Substitutions in an antibody Fv directed against the toxin RelE

The binder covered a largely helical surface of RelE, an addiction module toxin from the DPANN group. This surface comprised part of a helix near the N terminus, a short length of strand, a loop and a helical stretch toward the C terminus. All structures were predicted, and every judgement of binding was computed from them rather than measured.

Target sequence: MKKYKVFRSIGFQEEIAKYDKSIQDRVDKIEDKLVDNPEYGNPLGAKWFRESRFENYRIYFLIYEELDAIYIVAISGKKDQQKTINTIKIFLEFFRDEIEKLVRENSSQDEES

Starting Fv: VH: EVQLVESGGGLVQPGGSLRLSCAASGFTLENLNLNWVRQAPGKGLEWVGEIKTEAYGYTTHYAESVKGRFTISRDDSKNSLYLQMNSLKTEDTAVYYCARKPEGGTTDLKKLLDMIPWGQGTTVTVSS VL: DIVMTQTPLSLSVTPGQPASISCKSSQSLLDDDGDYYLNWVLQKPGQSPQRLIYEVSNRDSGVPDRFSGSGSGTDFTLKISRVEAEDVGVYYCMQSLEGLTFGQGTKLEIK

This is the structural model for those sequences.
């Protein structure tokens, strides 16, 4: 089975840090599932753009198969789902540039040692 | 880099026409309501008009001062917004800006939306 | 059409002192979802306008916390708790409920 590396956007990391420990633990568990199963959760119009639901929340992630990478870019409540989806679509090129940089930096750090 | 860039300004005689463009880079315009705003020399900001997204049928609304003379359009495939200005008057002399409609309620995406600045503007001079 | 009225139109402030700008709209800016569509925009000398505050009180990223917005209904206020030299420029309130309509602007200068 192909394993994926899961990254978080800065905005997502800052937002999730405001939640209590139980919510943060649920996100950690979802990330663990994504490592082995990138298609965990529900597609949002494409296989590479998905949400994972827990309680009243959704986290949104992008799958970059060619990079073996998953990028978690947002969290929202139920009522904000469509607005969040629309905003993510506005910034798809931006997220692509970010994840390419993150993957490159991760690889360079491994080579230096 | 996330930016909006206006172009197409210039010197034109009263009664003339001019077409302005606004190009986005680093993000897509498709899901944004978009606006033209102008500023005459030494004056405040004045709204010119808006164009909504495909989901709202690309509807447009205009300030009374330009209604019937100006037409706003967009081409989402070219990531661009346009302003066609006809029957120009000297009072249309201004710097023209494109801008997104302010949005709220976005949590961890707020910083990304806040990165979308107003453009630098393009100058239109209507003079004999 | 929604008319936006700002007062004062000009402020001269000693550095470190507070400033306050009032904005009144001709009709309520409240939407059916309970959000107020009132924004504050700053145009520094020689620059394009930049948004400071949206939905009455939410600061854009990078806007110092000495800027605060408040208000409801038709009455809104922008406050600067301690004015600094970089705060000079023209401040506009702007409604975004129906189109975009601007106040006349308030020019902030340093004494």
């Amino acid at each position: 089975m192909k394993k994926y590396k899961v990254f978080r956007s800065i905005g997502f990391q800052e937002e999730i840090a405001k939640y209590d420990k139980s919510i943060q633990d649920r996100v950690d568990k979802i990330e663990d599932k994504l490592v082995d199963n990138p298609e965990y959760g529900n597609p949002l119009g494409a296989k590479w753009f998905r949400e994972s639901r827990f309680e009243n929340y959704r986290i949104y992630f992008l799958i970059y198969e060619e990079l073996d990478a998953i990028y978690i870019v947002a969290i929202s409540g139920k009522k904000d789902q469509q607005k969040t989806i629309n905003t993510i679509k506005i910034f798809l090129e931006f997220f692509r540039d970010e994840i390419e940089k993150l993957v490159r930096e991760n690889s360079s750090q491994d080579e230096e040692s | 880099e996330v930016q909006l860039v206006e172009s197409g300004g210039g010197l034109v005689q009263p009664g003339g026409s001019l077409r302005l463009s606004c190009a986005a880079s680093g993000f897509t315009l498709e899901n944004l309501n978009l606006n033209w705003v102008r500023q005459a020399p030494g004056k405040g900001l004045e709204w010119v008009g808006e164009i909504k997204t495909e989901a709202y049928g690309y509807t447009t609304h205009y300030a009374e001062s330009v209604k019937g003379r100006f037409t706003i359009s967009r081409d989402d495939s070219k990531n661009s917004l346009y302003l066609q200005m006809n029957s120009l008057k000297t009072e249309d002399t201004a710097v023209y800006y494109c801008a997104r409609k302010p949005e709220g309620g976005t949590t961890d995406l707020k910083k990304l939306l806040d990165m979308i600045p107003w453009g630098q503007g393009t100058t239109v001079t209507v003079s004999s | 059409d929604i008319v936006m009225t700002q007062t004062p139109l000009s402020l001269s402030v000693t550095p470190g002192q507070p400033a306050s700008i009032s904005c009144k709209s001709s009709q309520s800016l409240l939407d059916d979802d309970g959000d107020y569509y009132l924004n504050w925009v700053l145009q520094k000398p020689g620059q394009s306008p930049q948004r400071l505050i949206y939905e009455v009180s939410n600061r854009d990223s990078g806007v110092p916390d000495r800027f605060s917005g408040s208000g409801s209904g038709t009455d809104f206020t922008l406050k600067i708790s301690r004015v600094e030299a970089e705060d000079v420029g023209v401040y506009y309130c702007m409604q975004s409920l129906e189109g975009l309509t601007f106040g006349q602007g308030t020019k902030l200068e340093i004494k």

Binder residues are marked HC (heavy chain) or LC (light chain), and numbering runs sequentially along each chain. Each step was made from, and compared with, the best design so far, termed the reference.

Step 1. The binder with HC G26K/D108I was predicted to be a hit comparable to the starting design. In CDR-H1, where glycine had only grazed the target, HC K26 formed a salt bridge with target D97 and a backbone hydrogen bond with F94. In CDR-H3, HC I108 still lay against target E15 and A74 but lost the aspartate's hydrogen bond to the I75 backbone. The pose shifted, and gains and losses may have cancelled. Neither substitution was kept.

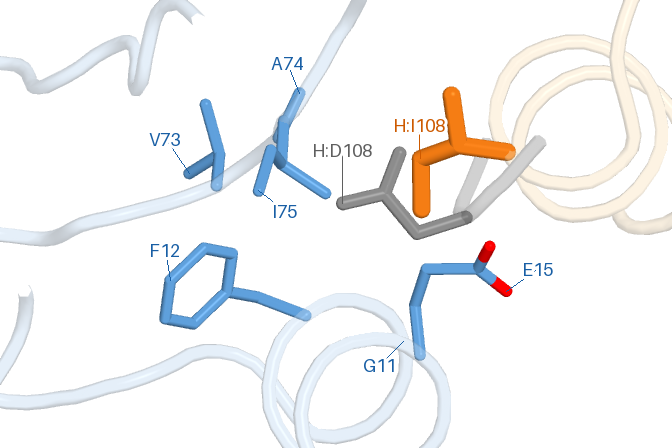
HC D108I near target E15, A74 and I75, with the old side chain in gray, the new one in orange and target residues in blue. In every panel, a dashed line is a polar contact in that particular model; the text goes by what most predictions agree on, which may be fewer bonds.

Step 2. Predicted affinity for the HC F27L/T106R variant went down. HC F27 in CDR-H1 had rested on the hydrophobic target residues I90 and F91, whereas HC T106 in CDR-H3 had only brushed target K83 and T87. The variant could not be placed reliably, so its contacts offered no explanation.

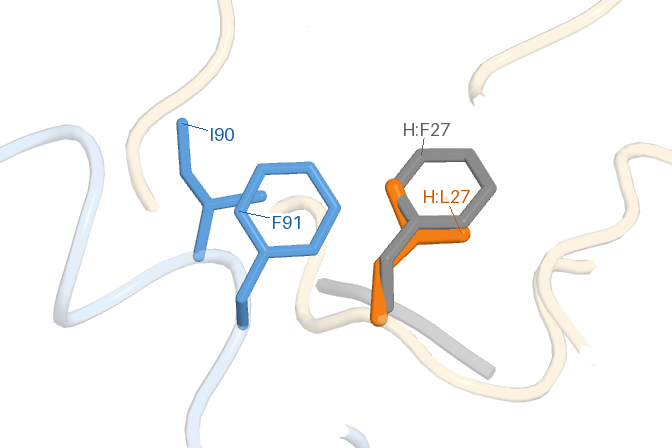
HC F27L beside target I90 and F91.

Step 3. HC N31Y was expected to strengthen binding. The asparagine in CDR-H1 had contacted target I90, and the tyrosine kept that contact while reaching K89. Its broad ring probably covered more of the helix, including the aliphatic part of the lysine. This variant became the reference.

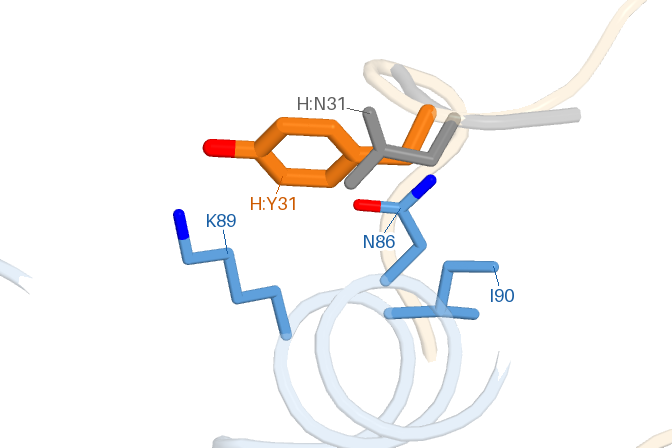
HC N31Y with target N86, K89 and I90.

Step 4. The binder with HC L32F was a weaker predicted hit than the reference. Leucine and phenylalanine at this CDR-H1 position both leaned on target I90, so the added bulk brought no new partner. The rigid ring may have fitted less well, although the contacts did not show why.

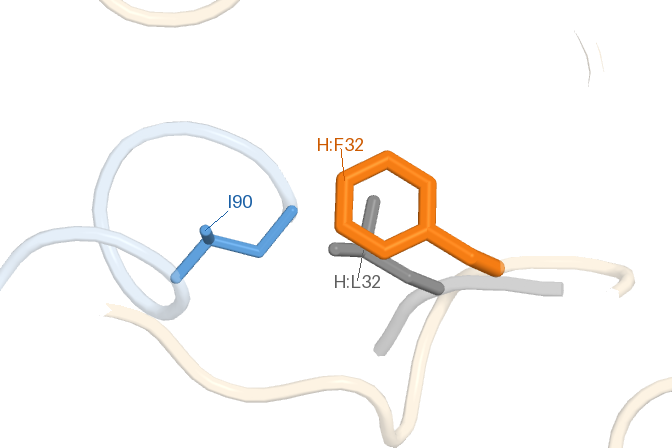
HC L32F next to target I90.

Step 5. Computed affinity fell with HC E103P/K111Q, both in CDR-H3. HC E103 had made no persistent target contact, while HC K111 had formed a salt bridge with target E14, which neutral glutamine cannot reproduce. No dependable pose emerged, and the effects of the two substitutions could not be separated.

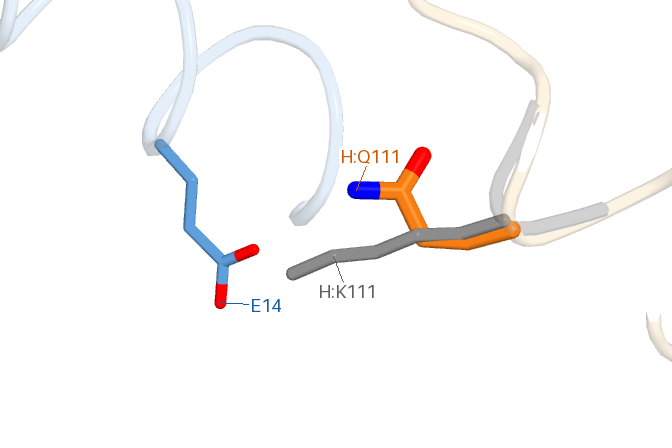
HC K111Q and target E14.

Step 6. HC D108F with LC L100W was expected to leave binding about unchanged. The aspartate had contacted target E15 and A74, and the phenylalanine settled on the strand at V73 and A74, exchanging one partner for another. LC position 100, in CDR-L3, had no lasting target contact in either form. The pair was not carried forward.

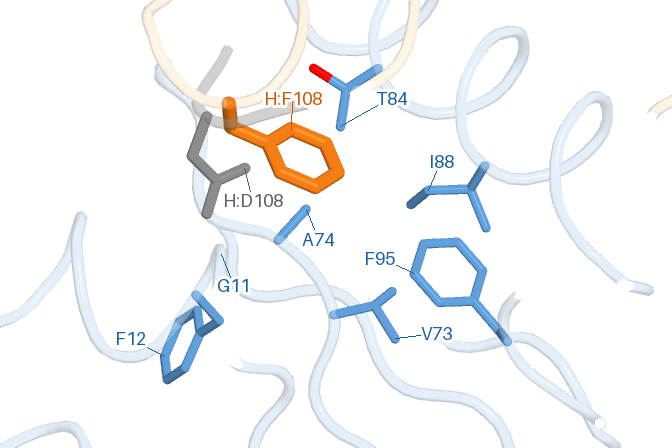
HC D108F among target residues including G11, F12, V73 and A74.

Step 7. The binder with HC E103P alone was modelled as a weaker hit than the reference. Although the glutamate had no stable partner on the target, the proline variant lacked a reliable pose. Proline restricts the backbone and may have distorted CDR-H3. The decline in step 5 therefore did not establish a need for the HC K111 salt bridge.

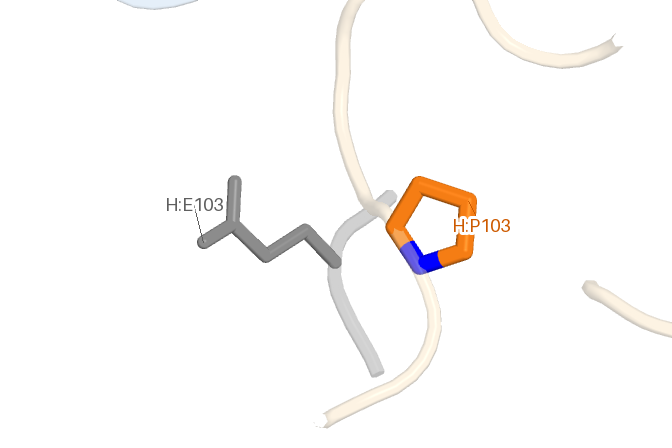
HC E103P, with no target residue near enough to be drawn.

Step 8. Predicted affinity went up for the variant combining HC A55E and LC D60V. These positions, in CDR-H2 and CDR-L2 respectively, made no consistent contact with the target before or after substitution. The contacts thus left the gain unexplained, and both substitutions entered the reference without separate credit.

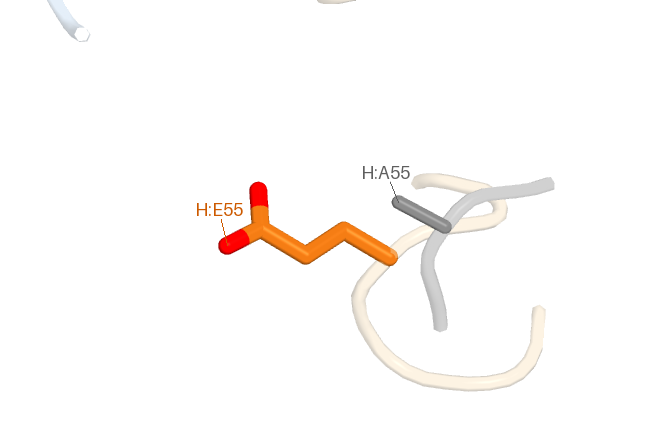
HC A55E, with no target residue within drawing distance.

Step 9. HC E103Y/L113E, both in CDR-H3, was expected to weaken binding greatly. HC Y103 gained packing against target K83 and a hydrogen bond to its backbone. HC L113 had covered target T87 and F91, whereas the glutamate hydrogen-bonded to T87 and lost F91. A charge beside this hydrophobic patch plausibly cost more than the new bonds returned, though neither substitution was tested alone.

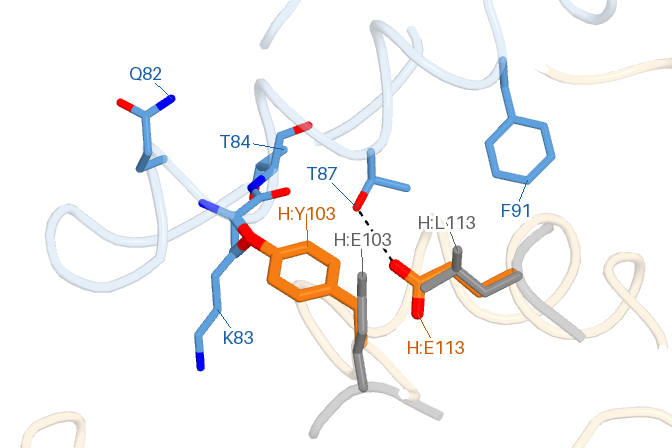
HC E103Y/L113E with target residues including K83, T87 and F91.

Step 10. HC E103P, repeated on the updated reference, gave a weaker predicted hit. This time a pose was obtained, and the proline, like the glutamate, had no regular target contact. An indirect effect on loop shape remained a plausible reading.

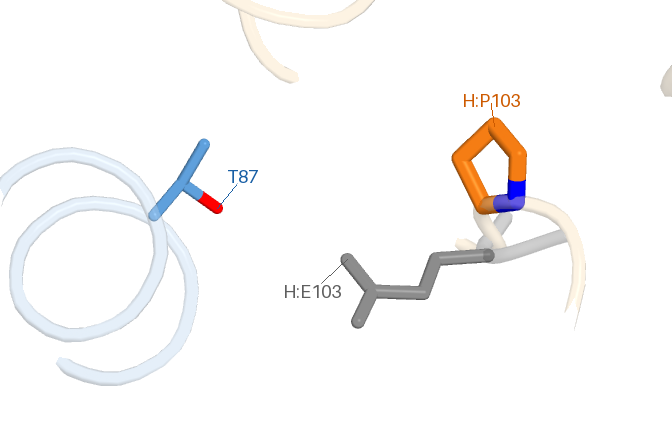
HC E103P in the vicinity of target T87.

Step 11. Modelled affinity for the HC F27L/G105Y variant decreased. Where phenylalanine had packed against target I90 and F91, HC L27 only skimmed target I90 and E93. HC Y105 in CDR-H3 touched target K83 as lightly as the glycine had, and the bond from the HC G104 backbone to that lysine disappeared. Either the lost aromatic packing or the disturbed loop could have been responsible.

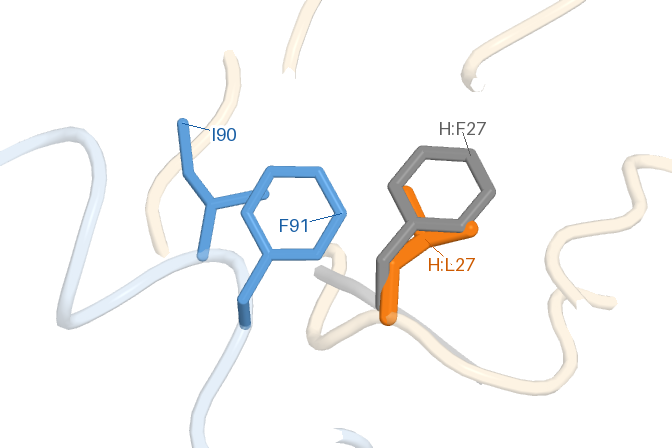
HC F27L shown with target I90 and F91.

Step 12. HC F27R/L32I was expected to weaken binding severely. HC I32 preserved the leucine's contact with target I90, but HC R27 gave up the packing on target I90 and F91, and the backbone hydrogen bond between HC T28 and target I90 was lost. A new salt bridge from LC D33 to target K79 apparently did not compensate. Together with steps 2 and 11, this suggested that the phenylalanine helped to seat CDR-H1.

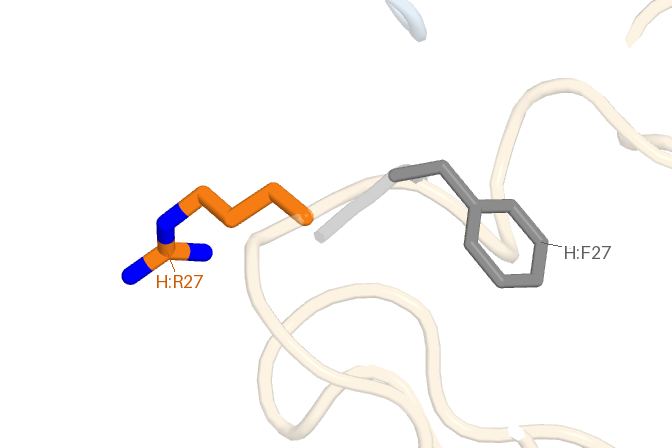
HC F27R, with the old binder laid onto the new pose and no target residue close enough to be drawn.

Step 13. The binder with HC T28L/L113R was a weaker computed hit than the reference. HC L28 in CDR-H1 retained the main-chain hydrogen bond to target I90, which did not involve the side chain. HC R113 stayed on target T87 but lost F91, as glutamate had in step 9. Charges of both signs thus seemed ill suited to this position.

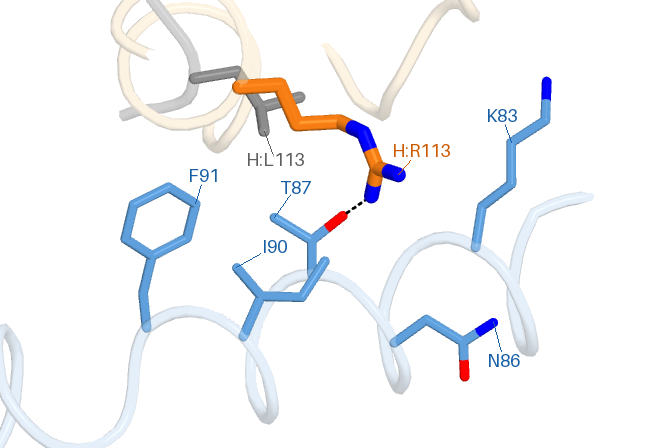
HC L113R near target T87, I90 and F91.

Step 14. Predicted affinity rose with HC T107P/D108F in CDR-H3. HC F108 gave up the aspartate's contacts with target I75 and lay across G11, E15 and A74, where the small glycine and alanine probably left room for a ring. HC P107, like the threonine, had no sustained target contact, but the loop's contacts rearranged: among other gains and losses, HC T106 reached target D80 and HC L109 exchanged target A74 for K83. Since HC D108F had brought no gain in step 6, the proline may have helped to position it, although the designs also differed elsewhere. Both substitutions joined the reference.

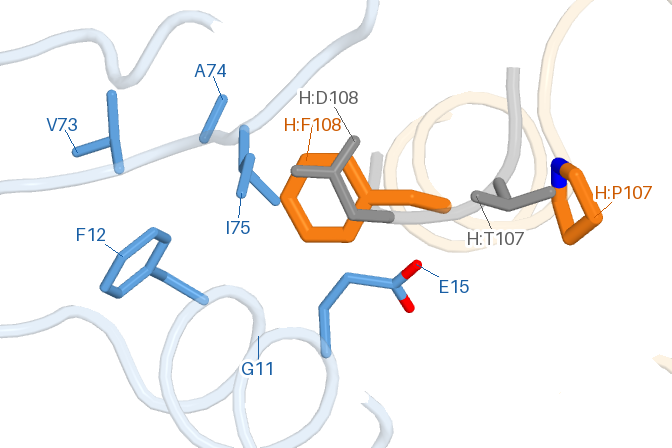
HC T107P/D108F with target residues including G11, E15, A74 and I75.

Step 15. HC E55D/F108Y was expected to weaken binding sharply. HC D55 came marginally into contact with target N86, while HC Y108 kept the phenylalanine's partners and added target F12 and a hydrogen bond to the V73 backbone. HC T28 lost its bond to the backbone of target K89. These changes did not readily explain so large a decline, and additional contacts evidently did not guarantee a better prediction.

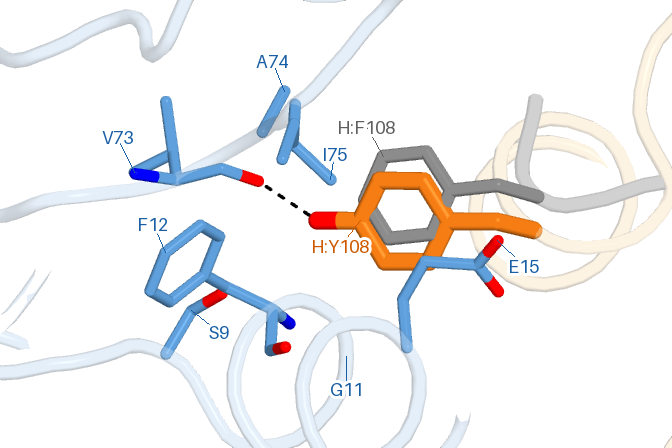
HC F108Y amid target G11, F12, E15, V73 and A74.

Step 16. The binder with the reversion HC Y31N was predicted to be a weaker hit than the reference. The tyrosine had spanned target N86, K89 and I90; the asparagine hydrogen-bonded to the N86 backbone but no longer reached K89. In agreement with step 3, broad coverage of the helix appeared more valuable than this polar bond.

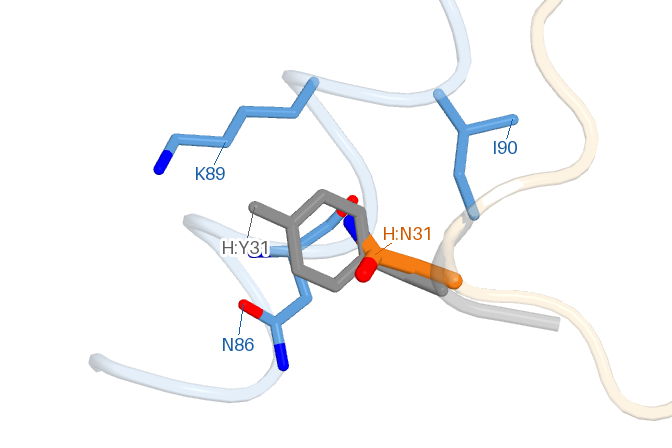
HC Y31N beside target N86, K89 and I90.

Step 17. Computed affinity for the HC G105L/T106I variant dropped steeply. The substituted residues changed their contacts little, with HC L105 grazing target K83 and T87 and HC I106 remaining on target D80. Further along CDR-H3, however, HC L109 lost target K83 and HC L113 lost target T87, although HC L112 gained target F94. The bulkier pair may have disfavored the loop's conformation.

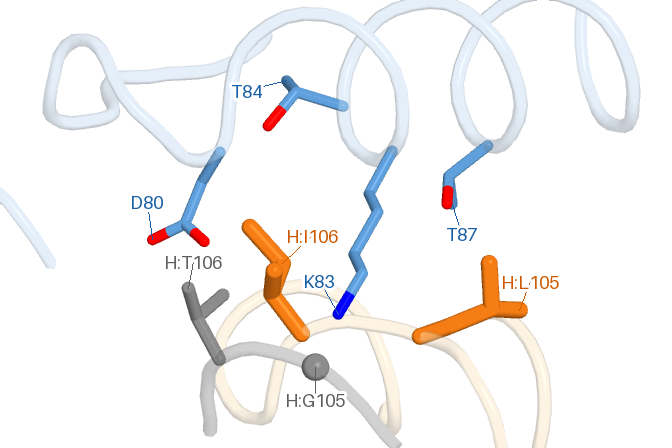
HC G105L/T106I with target D80, K83, T84 and T87.

The best design overall was that of step 14, carrying HC N31Y/A55E/T107P/D108F and LC D60V. Its predicted binding was far better than that of the starting Fv, and its interface was modelled with moderate confidence.

Final Fv: VH: EVQLVESGGGLVQPGGSLRLSCAASGFTLEYLNLNWVRQAPGKGLEWVGEIKTEEYGYTTHYAESVKGRFTISRDDSKNSLYLQMNSLKTEDTAVYYCARKPEGGTPFLKKLLDMIPWGQGTTVTVSS VL: DIVMTQTPLSLSVTPGQPASISCKSSQSLLDDDGDYYLNWVLQKPGQSPQRLIYEVSNRVSGVPDRFSGSGSGTDFTLKISRVEAEDVGVYYCMQSLEGLTFGQGTKLEIK

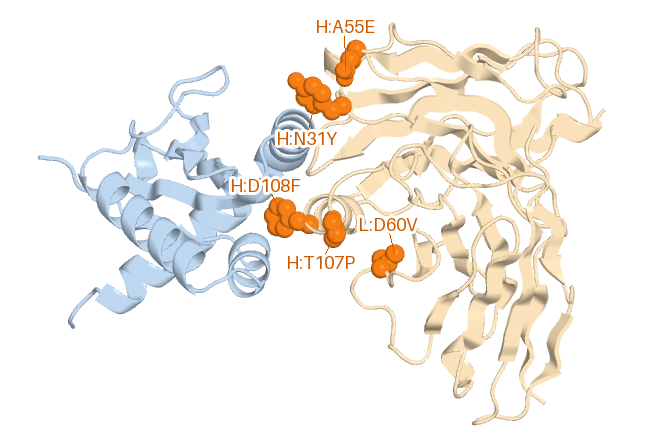
The final complex, with the target in pale blue, the binder in pale orange and side chains that differ from the start as orange spheres.

Taken together, the predictions favored a binder that covered target T87, I90, F91 and F94 with hydrophobic side chains from CDR-H1 and CDR-H3. Single substitutions supported tyrosine over asparagine at HC 31 and leucine over phenylalanine at HC 32. Paired substitutions pointed, less directly, to phenylalanine at HC 27, leucine at HC 113, and proline followed by phenylalanine at HC 107 and 108, the ring lying over target G11 and A74. HC L109, L112, M115 and I116 added packing but were never varied, while the HC T28 backbone and HC K111 supplied polar links to target I90 and E14. HC E55 with LC V60 was favored for reasons the contacts did not reveal. The features to avoid, on predicted evidence, were proline at HC 103 and, with the uncertainty of paired changes, a charge at HC 113, loss of the ring at HC 27, bulky replacements for HC G105, and HC D55 combined with Y108.